The target is acyl-CoA-binding protein.

Target sequence: MSDLKTQFDEAVNYIQTAEGDFKPSNELKLEFYALYKQATEGDVSGKKPGMLDVVGRAKYNAWEEKKGMSSEDAMQKYIDKLESLKQG

Starting minibinder: SKKILRAMLRRNYERLKRLAEETGSDSKKLRRAIRRAERALRNGDVDELISALLEVTILIDFIEDQERRKRQ

The predicted pose of the binder on its target:
Amino acid sequence: MSDLKTQFDEAVNYIQTAEGDFKPSNELKLEFYALYKQATEGDVSGKKPGMLDVVGRAKYNAWEEKKGMSSEDAMQKYIDKLESLKQG
Amino acid sequence: SKKILRAMLRRNYERLKRLAEETGSDSKKLRRAIRRAERALRNGDVDELISALLEVTILIDFIEDQERRKRQ
């Protein structure tokens, strides 16, 4: 099997190019975003968006919910989530 | 509020277009996000503005991350 990082990169590329095969809800977009940020940047960082920036706060909060998750675990969860959606 | 969402979407939509031009980024997903943002700015409701803004800002984040990796 390919190593974890290669599988993760392939899954990310699939998400970014699979517009015709896959149309996720806003909640699912946030989940993939959060796992991507946790995998690539670690625990949530930067200034928390202001209360009026509802989208920025949703993104920040989704990422924050992954706090403590290792990069490897986040990569695996990203891959697993995509695979489950391809089969369902 | 709707007024604030529209202002944020306009600002980020313009940023995405500029970023795509500067980086040479082009994809069906990018073009669809731009068209969705344009439609929402013309007469989108709160939900349409939120969805468009989420998509636009995620794409900006992704493109900027790709550019950072090229500069290592």

None of these binders has been made or tested; structures and binding outcomes alike are computed predictions.

Round 1 gives the binder lysine in place of Leu5 and arginine in place of Glu55. The old residues only graze the target's Val54 and Lys29, respectively. Against the target, this form is predicted to perform on a par with the baseline, meaning the best design so far. Lys5 finds no stable partner and Arg55 just brushes target Gln16, suggesting that neither position contributes much here. The starting design stays.

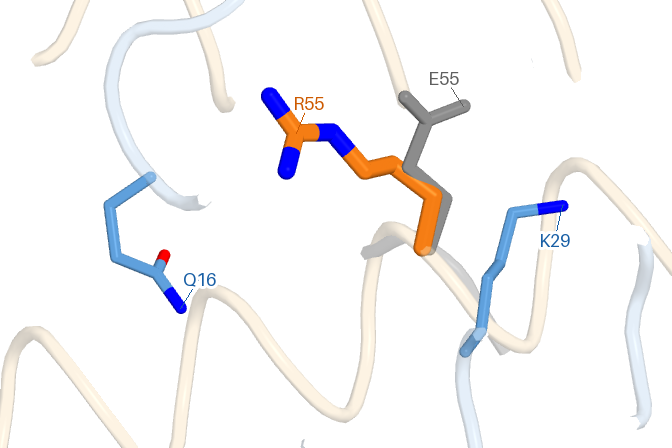
Arginine in place of Glu55, with the old side chain gray, the new one orange, and target Gln16 and Lys29 blue. Only one of the repeated predictions is pictured each time, with dashes for its possible hydrogen bonds; the text goes by what most predictions agree on, which may be fewer bonds.

Round 2 puts tyrosine in place of Lys29 and histidine in place of Ser51. The binder's Lys29, on helix 2, hydrogen-bonds to the backbone of target Ile15 and rests against Gln16; Ser51, on helix 3, hydrogen-bonds to target Asn26. Introduce this pair and what you get is a predicted decline in binding. His51 preserves its hydrogen bond, but Tyr29 keeps only the Gln16 contact, so the missing backbone bond may be the cost.

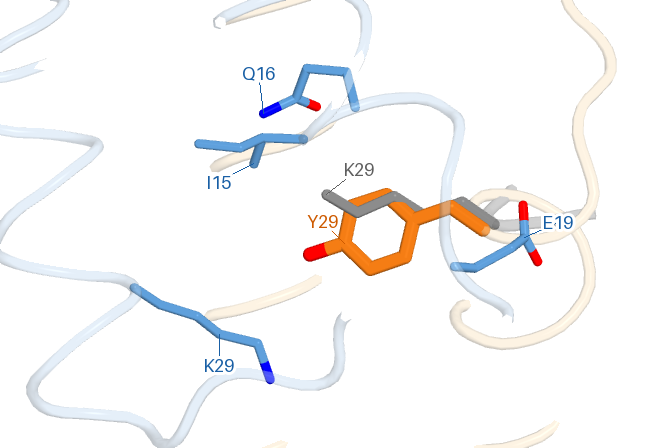
Tyrosine in place of binder Lys29, with target Ile15, Gln16, Glu19 and Lys29.

Round 3 tries leucine in place of Lys28, which lies against target Glu19, and isoleucine in place of Arg32, which has no lasting contact. Looking at these helix 2 mutations, the computed binding verdict is neutral, and the baseline stands. Leu28 still meets Glu19 and Ile32 stays unengaged, so the two positive charges seem dispensable at this stage.

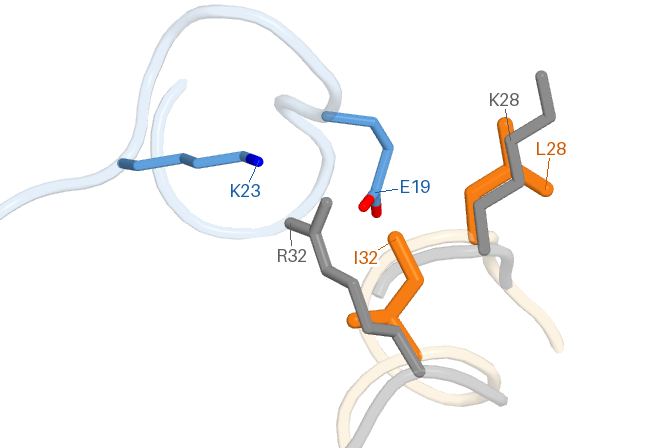
Leucine in place of Lys28 and isoleucine in place of Arg32, with target Glu19 and Lys23.

Round 4 moves to helix 3, with glutamate in place of Phe62 and isoleucine in place of Asp65. Phe62 rests on target Val12 and Gln16, while Asp65 hydrogen-bonds to target Tyr36 and sits near the like charge of Glu41. This form is predicted to perform better than the baseline, and both mutations are carried forward. Glu62 now lies against Tyr36, and Ile65 against Tyr36 and Glu41. Trading repulsion between carboxylates for nonpolar packing plausibly helps, though neither mutation can be credited alone.

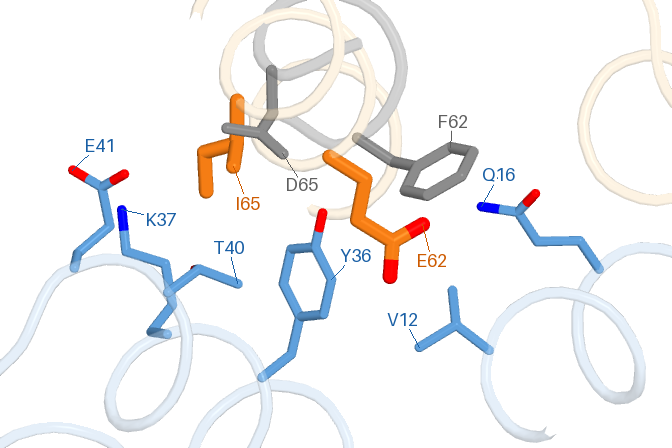
Glutamate in place of Phe62 and isoleucine in place of Asp65, with target Val12, Gln16, Tyr36 and Glu41.

Round 5 puts glutamine in place of Ile65, the residue covering target Tyr36 and Glu41, and lysine in place of Arg68, which forms a salt bridge to Glu41. Introduce these and you get a large decline in modelled binding. Gln65 merely skims target Tyr36, Thr40 and Glu41, and Lys68 holds no contact. Both losses probably matter, and positive charge alone does not preserve the bridge in this variant.

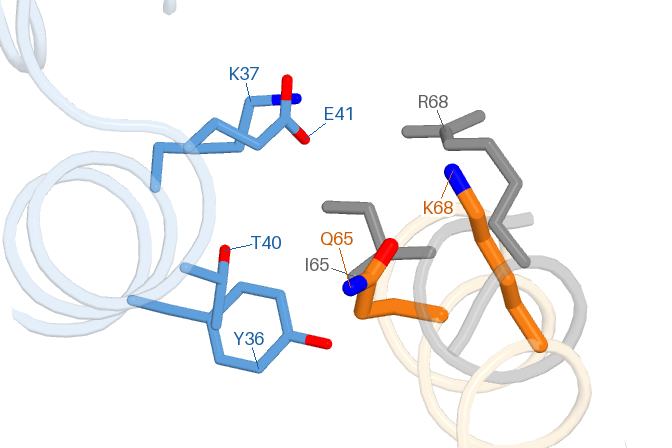
Glutamine in place of Ile65 and lysine in place of Arg68, with target Tyr36, Thr40 and Glu41.

Round 6 has histidine in place of Glu55, which grazes target Lys29, and leucine in place of Ile65, beside target Tyr36 and Glu41. For this pair, the predicted verdict is strongly unfavorable. His55 remains marginal, Leu65 contacts Tyr36, Thr40 and Glu41, and binder Glu62 even gains a hydrogen bond to target Gln16. The contacts do not explain the drop.

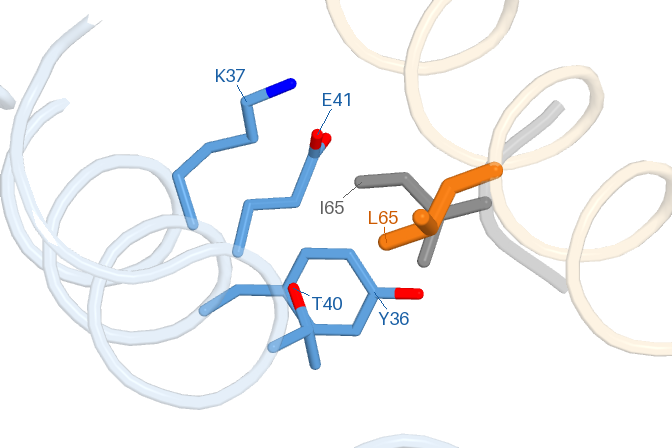
Leucine in place of Ile65, with target Tyr36, Lys37, Thr40 and Glu41.

Round 7 brings tyrosine in place of Leu5, on helix 1 at the edge of target Val54, and phenylalanine in place of Leu54. From helix 3, Leu54 nestles among the target's Asn26, Lys29, Leu30, Val55 and Lys59. This form is expected to perform far worse than the baseline. Tyr5 remains peripheral, while Phe54 trades target Lys29 and Lys59 for Ala58. The binder's Leu53, Thr57 and Glu62 also lose contacts, as though the bulky ring unsettles the helix.

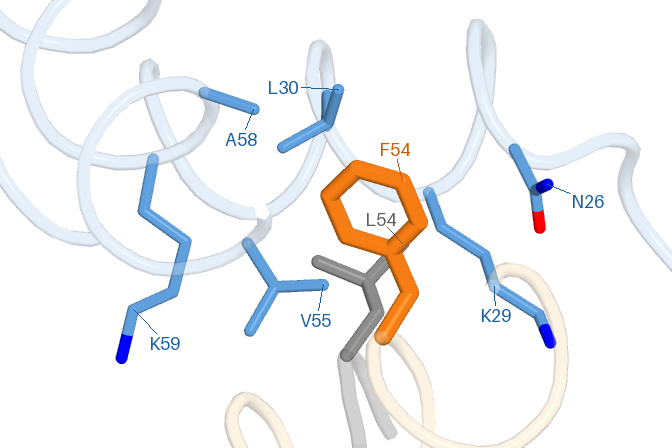
Phenylalanine in place of Leu54, with target Asn26, Lys29, Leu30, Val55, Ala58 and Lys59.

Round 8 uses tyrosine in place of Arg36, a helix 2 residue near the like charge of target Lys29, and leucine in place of Glu62, which touches target Tyr36. Make these mutations and you get essentially no shift in predicted binding, so neither is kept. The new tyrosine has no stable partner, Leu62 meets target Gln16 and Tyr36, and binder Ile58 loses target Lys59. Position 62 apparently does not require a negative charge.

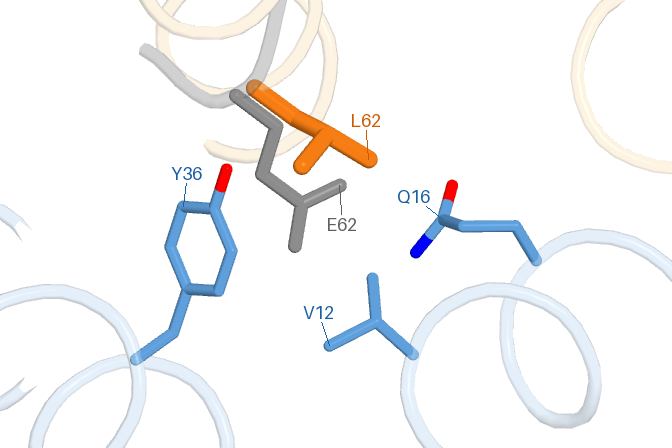
Leucine in place of Glu62, with target Val12, Gln16 and Tyr36.

Round 9 pairs glutamine in place of Arg36, near target Lys29, with phenylalanine in place of Leu54, in the patch around target Leu30 and Val55. Here the computed verdict is unfavorable. Gln36 removes the like-charge pairing without adding a contact, and Phe54 again gains target Ala58 and loses Lys29. Two declines with different companion mutations point toward the phenylalanine.

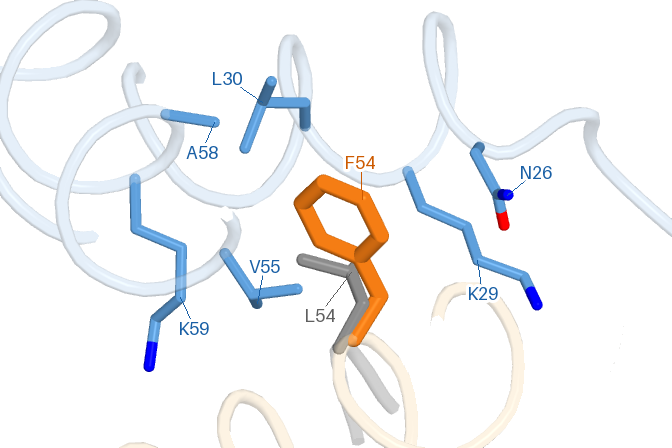
Phenylalanine in place of Leu54, among target Asn26, Lys29, Leu30, Val55, Ala58 and Lys59.

Round 10 sets tryptophan in place of Leu54, in that same patch, and histidine in place of Arg69, which brushes target Thr40. Against the target, this form is predicted to perform far worse than the baseline. No reliable bound arrangement emerges, so new contacts cannot be read. The indole may simply be too large for the site.

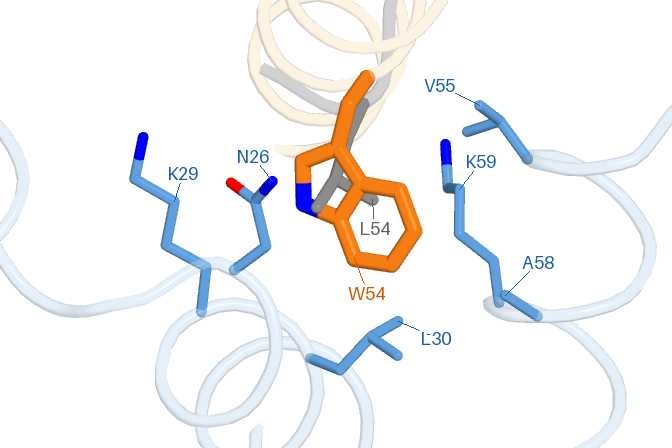
Tryptophan in place of Leu54, with target Asn26, Leu30, Val55 and Lys59.

Round 11 puts arginine in place of Leu53 and methionine in place of Leu54, neighbors that both lean on target Val55. Introduce them and what you get is a steep decline in predicted binding. Again the binder cannot be placed with confidence. A charge beside valine and a more flexible chain at position 54 could each weaken the packing, but this is conjecture.

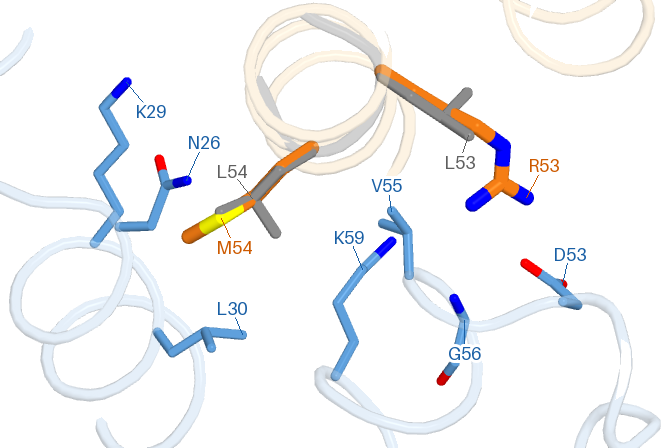
Arginine in place of Leu53 and methionine in place of Leu54, laid onto the baseline's pose, with target Leu30, Asp53, Val55 and Lys59.

Round 12 tries aspartate in place of Glu62, which rests on target Tyr36, and glutamate in place of Arg68, the partner of target Glu41. Looking at this pair, the modelled verdict is strongly unfavorable. The shorter Asp62 scarcely reaches Gln16 or Tyr36, and the salt bridge disappears, along with contacts made by binder Thr57, Asp61 and Ile65. Repulsion between Glu68 and Glu41 is a likely contributor.

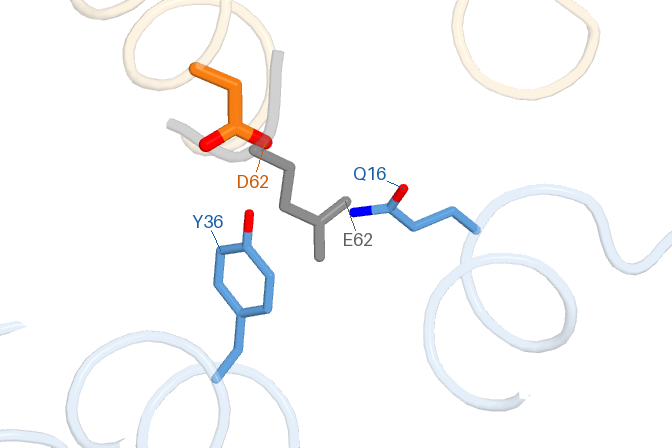
Aspartate in place of Glu62, with target Gln16 and Tyr36.

Round 13 has glutamate in place of Asp61 and arginine in place of Ile65. Asp61 packs against and hydrogen-bonds to target Tyr33 and forms a salt bridge with Lys59; Ile65 covers target Tyr36 and Glu41. This form is predicted to perform far worse than the baseline. Yet Glu61 keeps its partners and adds a bridge to target Lys37, while Arg65 bonds to Tyr36 and pairs with Glu41. Elsewhere, binder Ser51 switches from target Asn26 to Lys29, and binder Thr57 loses its backbone bond to Lys59. The longer chains may shift the helix, though the contacts give no clear answer.

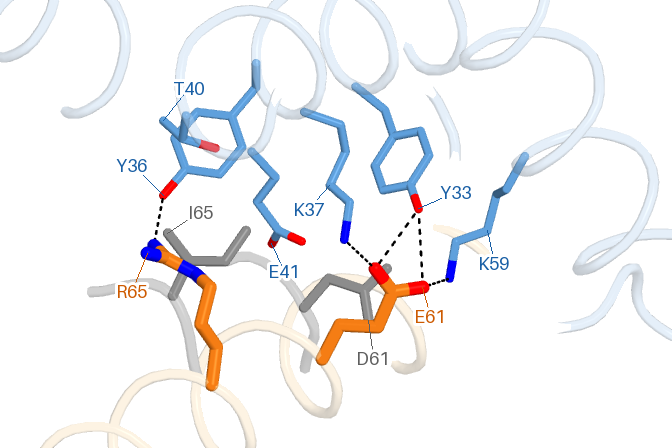
Glutamate in place of Asp61 and arginine in place of Ile65, with target Tyr33, Tyr36, Lys37, Glu41 and Lys59.

Round 14 brings arginine in place of Leu5, at the fringe of target Val54, and isoleucine in place of Leu54, in the patch around target Leu30. Make these mutations and you get a decline in computed binding. Arg5 is unengaged, and Ile54 touches target Leu30, Val55 and Ala58 but gives up Asn26, Lys29 and Lys59. Since isoleucine matches leucine in size, shape may matter here as well as bulk.

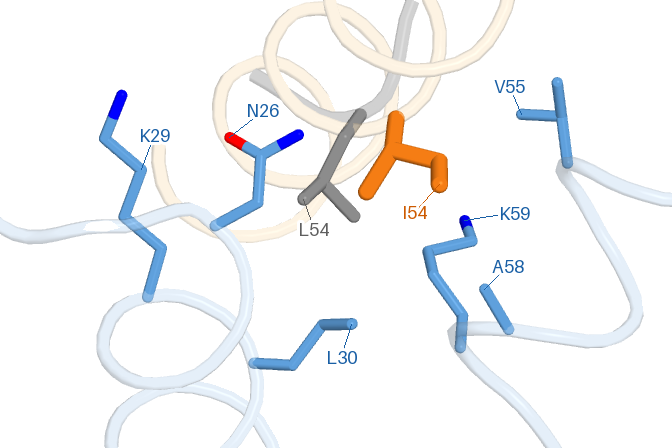
Isoleucine in place of Leu54, with target Asn26, Lys29, Leu30, Val55, Ala58 and Lys59.

Round 15 puts alanine in place of Met8, which reaches from helix 1 to target Asp53, and serine in place of Thr57, which packs against and hydrogen-bonds to target Lys59. For this pair, the predicted verdict is favorable, and both join the baseline. Ala8 grazes target Leu52, and Ser57 holds Lys59, though without the backbone bond. Binder Ile50 now meets target Val54, and binder Gln66 bonds to target Tyr36. Smaller side chains may let the helices settle differently, but the two effects are not separated.

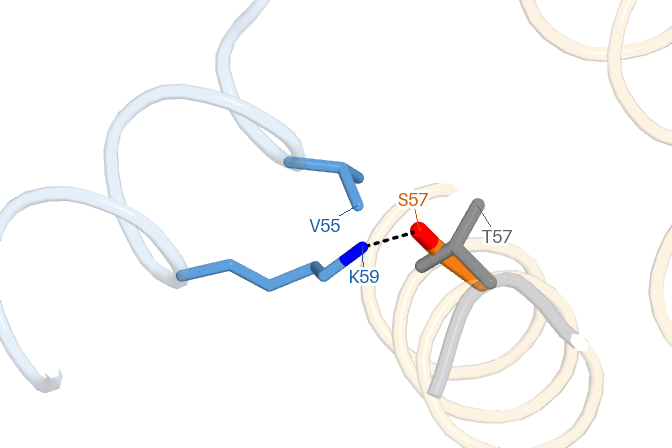
Serine in place of Thr57, with target Val55 and Lys59.

Round 16 uses phenylalanine in place of Lys29 and tyrosine in place of Leu54. The binder's Lys29 now bonds to the target backbone at Ile15, Gln16 and Ala18, and Leu54 touches target Asn26, Leu30, Val55 and Lys59. This form is expected to perform far worse than the baseline. Phe29 rests on target Gln16 and Thr17, but its ring cannot donate those hydrogen bonds, and Tyr54 exchanges Lys59 for Ala58. Both probably hurt, echoing earlier aromatic mutations at these positions.

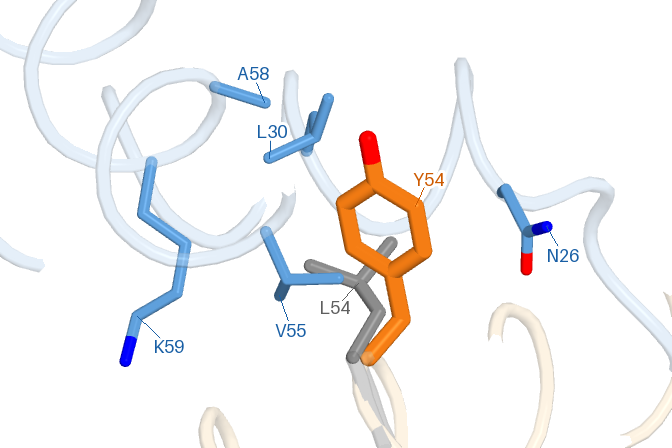
Tyrosine in place of Leu54, with target Asn26, Leu30, Val55, Ala58 and Lys59.

Round 17 sets phenylalanine in place of Leu53, now only brushing target Val55, and aspartate in place of Ser57, which bonds to target Lys59. Introduce these and what you get is a large predicted decline in binding. Both new residues contact Val55, and Asp57 forms a salt bridge with Lys59, but binder Lys29 loses its bond to target Ile15 and binder Arg32 its bridge to target Glu19. Added bulk, or the cost of stripping water from a carboxylate beside valine, may outweigh the gains.

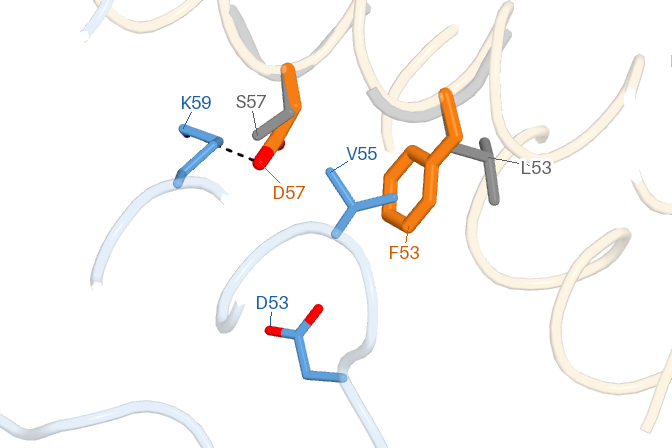
Phenylalanine in place of Leu53 and aspartate in place of Ser57, with target Asp53, Val55 and Lys59.

The best design overall comes from round 15 and carries Ala8, Ser57, Glu62 and Ile65. It is predicted to bind better than the start, with a confidently modelled interface.

Final sequence: SKKILRAALRRNYERLKRLAEETGSDSKKLRRAIRRAERALRNGDVDELISALLEVSILIDEIEIQERRKRQ

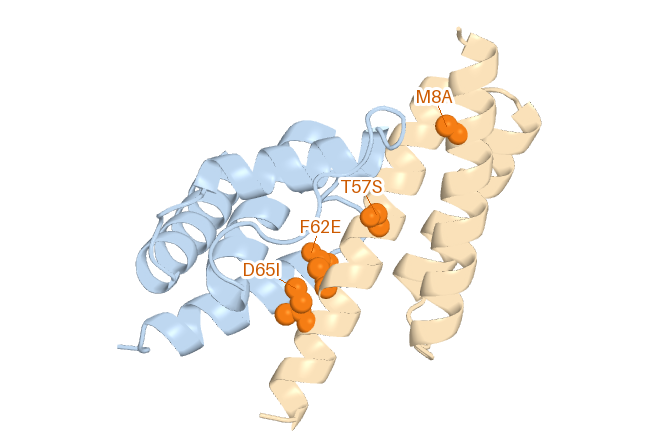
The final complex, with the target pale blue, the binder pale orange, and side chains that differ from the start as orange spheres.

For this target, the predictions favor an interface carried mainly by the binder's helix 3. Position 54 prefers leucine against target Leu30 and Val55, and position 65 prefers isoleucine against target Tyr36 and Glu41. Between them, the best design has a small hydroxyl side chain at 57, isoleucine at 58 and aspartate at 61, together engaging target Tyr33 and Lys59, while position 62 appears to accept glutamate or leucine. Arginine at 68 pairs with target Glu41. Outside this helix, the favored binder has lysine at 29 to bond to the target backbone and a small residue at 8.

Because mutations come in pairs, these individual preferences remain inferences. The predictions argue against aromatic rings at binder positions 29 and 54, against giving up Arg68, and against charged residues at 57 or 65. Even close relatives of Leu54 and Ile65 are risky, and an extra salt bridge is no assurance of better predicted binding.